Side-chain swaps in a nanobody modelled against the bacterial ribonuclease P protein

A surface that mixes exposed hydrophobic side chains with charged ones poses a chemical problem: a binder has to cover the former without stranding the latter away from water or a partner. The site considered here, on the protein component of bacterial ribonuclease P, was of this kind, with phenylalanine and alanine lying among arginine, lysine and aspartate. All structures and binding effects described below were predicted by computation, and none was measured.

Target sequence: MKTDGFLSKQHIRHAGEFDAVFKHGKRVSSGCFVLCYLTMERDYPRLGIVVSKRNCALAVNRNRIKRIIREQFRLKQHALHGIDLVVLLKSSTKKIGDQEQAEWLEKLFSQLIVHCSSPSLN

Starting nanobody: QVQLQESGGGLVQAGGSLRLSCAASERIDNFLTMGWYRQAPGKEREFVATIADEDVTSYADSVKGRFTISRDNAKNTVYLQMNSLKPEDTAVYYCAARLLVGGDILEYWGQGTQVTVSS

A model of the two together, with the target as the first chain:
Amino acid sequence: MKTDGFLSKQHIRHAGEFDAVFKHGKRVSSGCFVLCYLTMERDYPRLGIVVSKRNCALAVNRNRIKRIIREQFRLKQHALHGIDLVVLLKSSTKKIGDQEQAEWLEKLFSQLIVHCSSPSLN
Amino acid sequence: QVQLQESGGGLVQAGGSLRLSCAASERIDNFLTMGWYRQAPGKEREFVATIADEDVTSYADSVKGRFTISRDNAKNTVYLQMNSLKPEDTAVYYCAARLLVGGDILEYWGQGTQVTVSS
Repeated sequence: MKTDGFLSKQHIRHAGEFDAVFKHGKRVSSGCFVLCYLTMERDYPRLGIVVSKRNCALAVNRNRIKRIIREQFRLKQHALHGIDLVVLLKSSTKKIGDQEQAEWLEKLFSQLIVHCSSPSLN
Repeated sequence: QVQLQESGGGLVQAGGSLRLSCAASERIDNFLTMGWYRQAPGKEREFVATIADEDVTSYADSVKGRFTISRDNAKNTVYLQMNSLKPEDTAVYYCAARLLVGGDILEYWGQGTQVTVSS
């Protein structure tokens, strides 16, 4: 078994890069999450995360959601090719436990892989 | 329907300062991003500064260290503090915002405010 890292180069860090994904990217949504992605000319994916205080007031909960998202990205990154991916929390998680959040994110990442131009060979 | 209204533009001498404001018609804590763009005559509109939720900002290299974007959620207003202004900063400055509505990302623009920096 190999555990792929989540390298510094795979982080979307600048608001302009986020804006490009928002302006030109495609979207997949389910439950309280949206995945917005843009195909880029590179051979590895990058990840950005938007979890607002409005939708998740406590910092510990926001950090937990971000960790779940990063783990899904890390485990599935070889099937994502060269996209810039932004994961957005679009509504409150108050009624949704940690396990259900993880299951929705896994479902969304699986949908994303189908939407990429070349399905991954697992 | 989101409406954005810029103000605070004007004529200023090089080295001076201006503060632009962008008032939104609804709560700005609902927006994915808000930011400032500018367009000089005969040139393409260019990015200046963006602010996203949770303290994420970004600046064009040409303004970094001189301009500061901020927001006041209580007033539904985003600001651009422009210091050490140069003639190259002369442009119409536009406020822009992106909002997630029903799974779609919608883009809104203000009418623009003129900033003129004299030598």

Residues were numbered sequentially along each chain, not by an antibody scheme. In the starting model, binder L32, T33 and I105 gathered around target F22, binder T50 lay against target A15, and binder R98 formed a salt bridge with target D19. Each mutant was made from and compared with the parent, meaning the best design at that point.

The swap E54->D shortened a glutamate in the binder's CDR2 that had no consistent contact with the target. The mutant was predicted to bind more weakly and was set aside. It could not be placed reliably on the target, and the contacts did not explain why one methylene mattered.

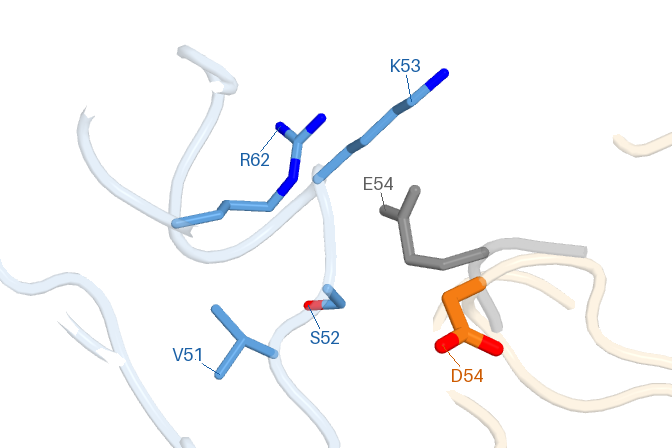
The E54->D mutant laid onto the parent's pose near target V51, S52, K53 and R62, with the old side chain gray, the new one orange and target residues blue. The close-ups each come from a single predicted structure, whose polar contacts are dashed; the text counts only contacts that most of the models share.

In S58->A, the hydroxyl was removed from a CDR2 serine resting against target H14 and A15. The calculation disfavored this swap, so serine stayed. No dependable binding geometry emerged. Since alanine needs no extra room, the loss of a useful polar group was a likelier cause than crowding.

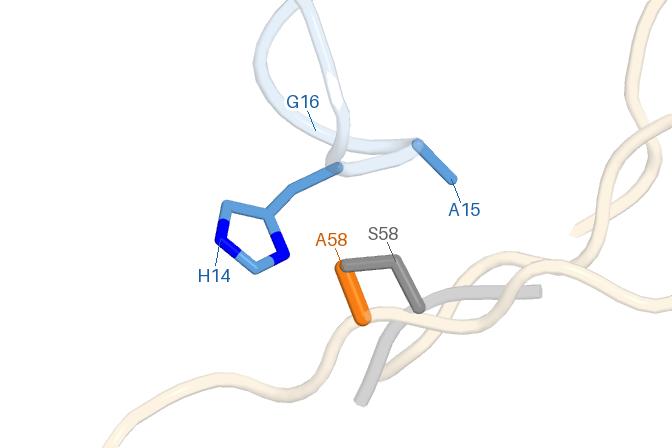
Binder S58->A beside target H14, A15 and G16.

With E54->F, the binder's unengaged CDR2 glutamate became aromatic. Predicted binding was about the same, and the parent was retained. The mutant adopted a different pose, in which F54 lay against target E106 and K107, so the result did not show that phenylalanine could replace glutamate in the original arrangement.

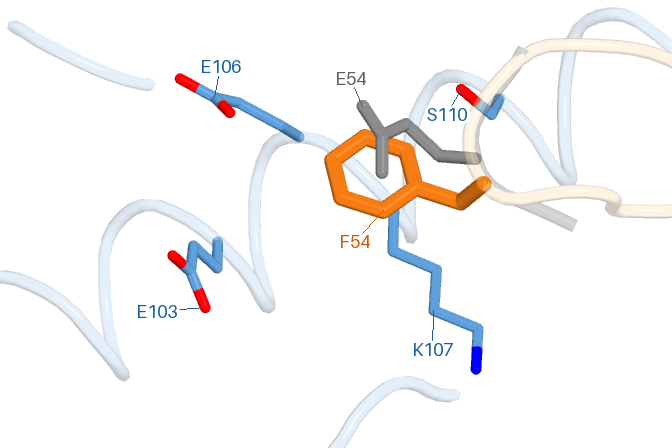
Binder E54->F near target E103, E106, K107 and S110, with the parent laid onto the mutant's pose.

The swap N30->D put a negative charge on a CDR1 residue that leaned on target R54. This mutant was predicted to bind more tightly and became the parent. Binder D30 kept the contact and added a salt bridge to the same arginine. Aspartate and asparagine are nearly identical in shape, so the gain probably came from charge complementarity.

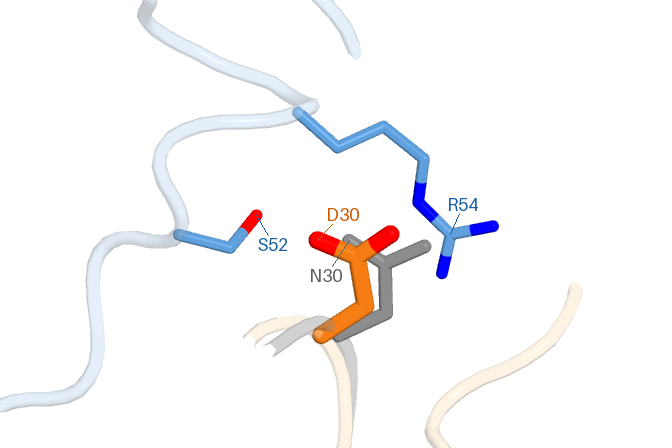
Binder N30->D near target S52 and R54, with the preceding design laid onto the mutant's pose.

In CDR3, L99->M replaced a leucine that only grazed target R54. The modelled interaction was essentially unchanged, and leucine was kept. The methionine found no lasting partner, which suggested that neither side chain contributed much to the interface.

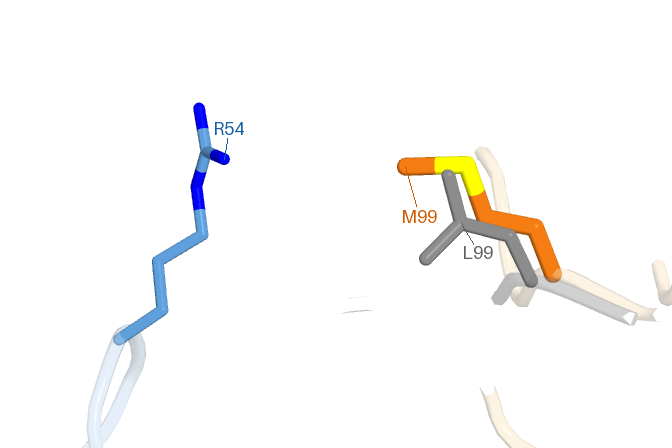
Binder L99->M shown with target R54.

Another CDR3 swap, E107->Y, exchanged a glutamate without a stable target contact for tyrosine. It was expected to reduce affinity greatly and was dropped. The mutant had no well-defined pose, and direct contacts offered no explanation. The glutamate may have supported the loop's shape or provided long-range attraction to this basic target.

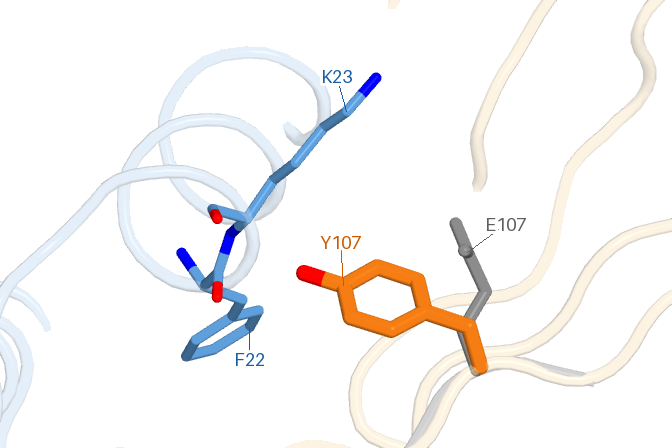
The binder's E107->Y swap laid onto the parent's pose near target F22 and K23.

The swap I105->V trimmed one carbon from a CDR3 side chain that sat against target F22. The modelled interaction became much weaker, so isoleucine remained. No trustworthy placement was found for the mutant. Both residues are hydrophobic and branched at the beta carbon, so isoleucine's longer reach toward the ring was plausibly what mattered.

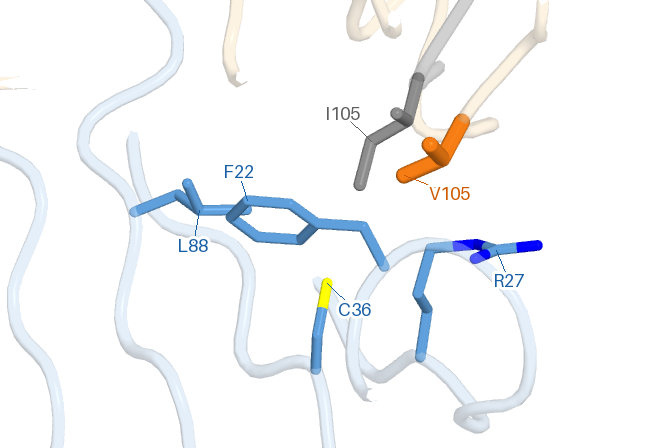
Binder I105->V among target F22, R27, C36 and L88.

In V56->L, a CDR2 valine touching target H14 and A15 was lengthened. The swap was predicted to boost binding and was carried forward alongside D30. Binder L56 still met target A15, but contacted R13 and F18 in place of H14. Covering part of the F18 ring probably buried more nonpolar surface.

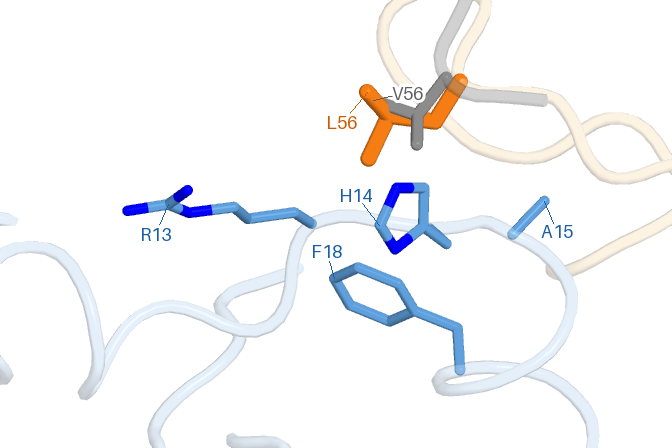
Binder V56->L with target R13, H14, A15 and F18.

The swap S58->K introduced a long, positive side chain into CDR2. In this parent, the serine touched target A15 and hydrogen-bonded to the backbone of A15 and G16. The mutant was predicted to bind far more weakly and was discarded. Its position on the target was uncertain, but lysine presumably could not reproduce the close approach of the serine hydroxyl to the backbone.

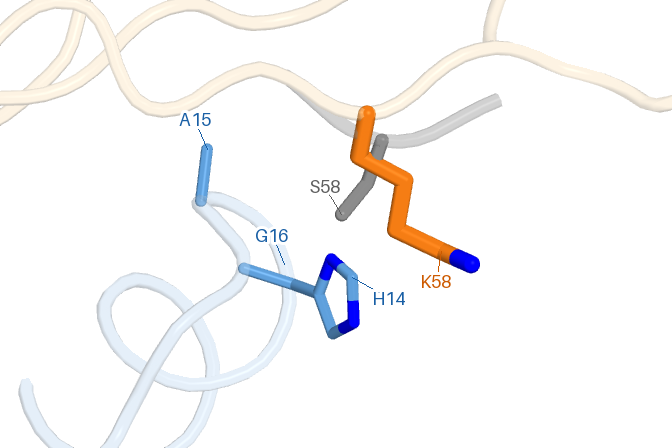
Binder S58->K beside target H14, A15 and G16.

With D53->Q, a CDR2 aspartate in marginal contact with target V50 became longer and neutral. The change was expected to enhance affinity, and it joined D30 and L56 in the parent. Binder Q53 settled against target F18. Its extra methylene may have helped it reach the ring, and an amide is generally less costly than a carboxylate to bury beside hydrophobic groups.

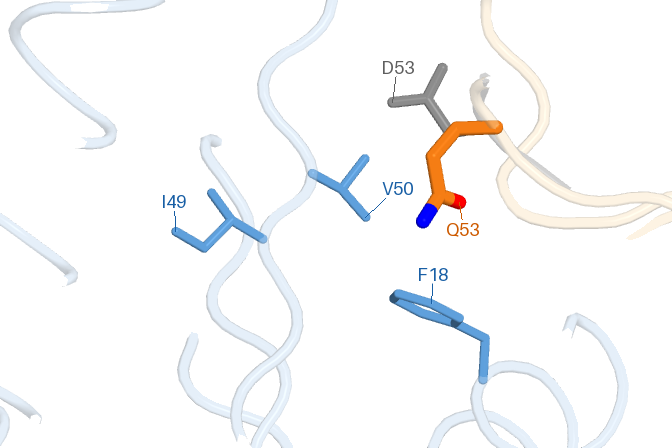
Binder D53->Q near target F18, I49 and V50.

In CDR1, L32->K replaced a leucine that lay on target F22. The modelled interaction got weaker, and the parent stood. Binder K32 still touched F22 and also reached target L88, while binder L100 gained contact with target V34. The wider contact apparently did not repay the cost of bringing a positive charge into a nonpolar patch.

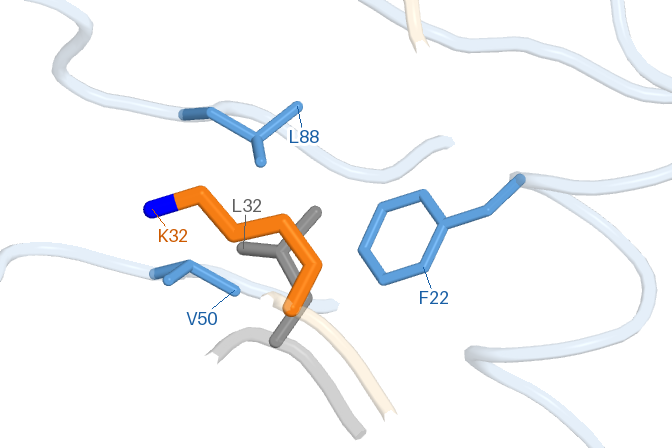
Binder L32->K with target F22, V50 and L88.

The swap S58->V put a branched, nonpolar residue in place of the binder serine bonded to the backbone of target A15 and G16. It was strongly disfavored by the calculation and was not kept. No reliable pose was obtained. Valine's side chain cannot form hydrogen bonds, and its bulk may also have crowded the target backbone.

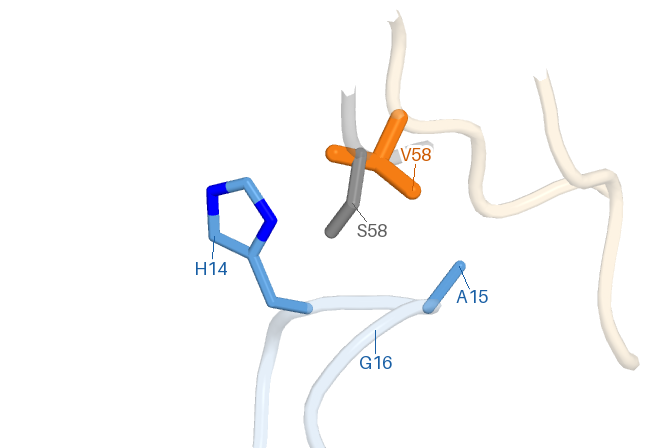
Binder S58->V beside target H14, A15 and G16.

The S58->K swap was then made in the parent carrying Q53, where the serine held the same backbone hydrogen bonds. It was predicted to diminish binding sharply here too, and serine was retained. This time the lysine could be located, lying against target A15 and G16 without the hydrogen bonds. That supported the inference that touching this segment was no substitute for bonding to it.

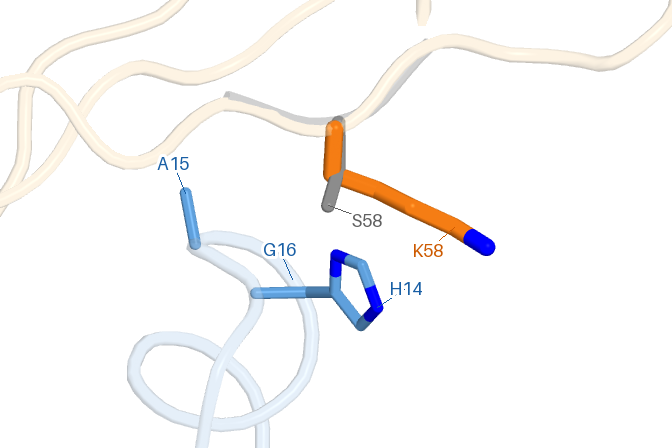
Binder S58->K shown with target H14, A15 and G16.

In S58->R, the same backbone-bonded serine was exchanged for arginine. This mutant was expected to bind much more weakly, leaving the parent unchanged. Its binding geometry was unresolved. Arginine is a good hydrogen-bond donor, but its donors sit at the end of a long chain, probably too far out for a space suited to serine.

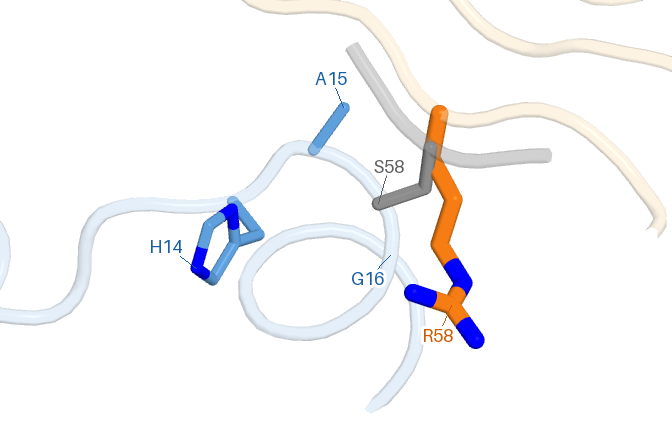
Binder S58->R beside target H14, A15 and G16.

The swap A52->I enlarged a CDR2 alanine that nestled against target A15. The modelled interaction became far weaker, so alanine stayed. Binder I52 touched target A15 and F18, and binder L32 reached target L88. Target R27 also gained a hydrogen bond from the backbone of binder G103 and a salt bridge with binder D104. These additions did not explain the loss; one possibility was that the larger residue strained a close fit against the target helix.

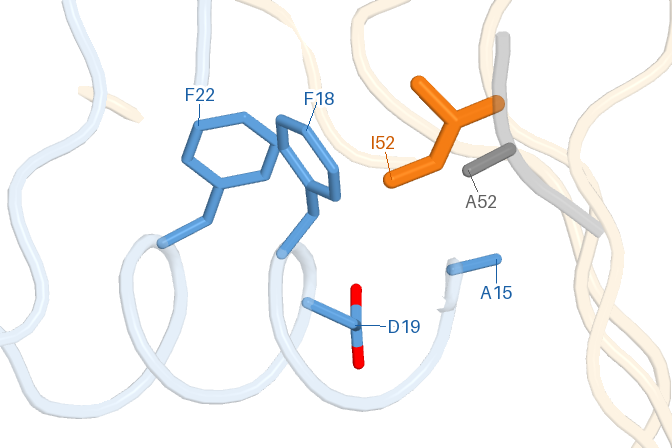
Binder A52->I among target A15, F18, D19 and F22.

The best design overall carried N30->D/D53->Q/V56->L. It was predicted to bind far more tightly than the starting nanobody, and its interface was modelled with confidence.

Its sequence was: QVQLQESGGGLVQAGGSLRLSCAASERIDDFLTMGWYRQAPGKEREFVATIAQEDLTSYADSVKGRFTISRDNAKNTVYLQMNSLKPEDTAVYYCAARLLVGGDILEYWGQGTQVTVSS

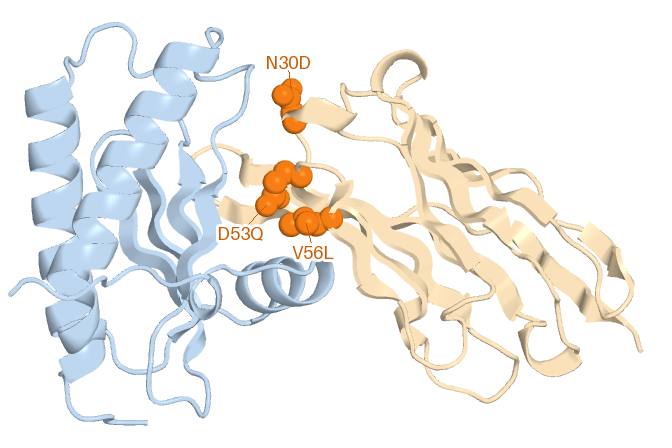
The whole final complex, with the target pale blue, the binder pale orange and the side chains from N30->D/D53->Q/V56->L as orange spheres.

Taken together, the predictions favored a binder that covered the target helix bearing A15, F18 and F22 with uncharged side chains of closely matched size. Target F22 was best served by leucine at binder position 32 and isoleucine at 105, and target F18 by glutamine at 53 and leucine at 56. Near target A15, the calculation preferred small binder residues: alanine at 52 and serine at 58, whose hydroxyl could bond to the target backbone. Charge was favored where it had a partner, as with binder D30 opposite target R54. Binder T33 and R98 on target D19, T50 on target A15, and L100 on target L88 and K90 also carried the interface, although these positions were not varied.

The predictions argued against replacing binder S58 with alanine, valine, lysine or arginine, and against isoleucine at 52, lysine at 32 or valine at 105. They also disfavored E54->D and E107->Y in the binder, a warning that residues without steady contacts were not necessarily free to change. Added contacts alone did not ensure tighter predicted binding; the favored swaps appeared to be those that matched the local size and polarity of the target.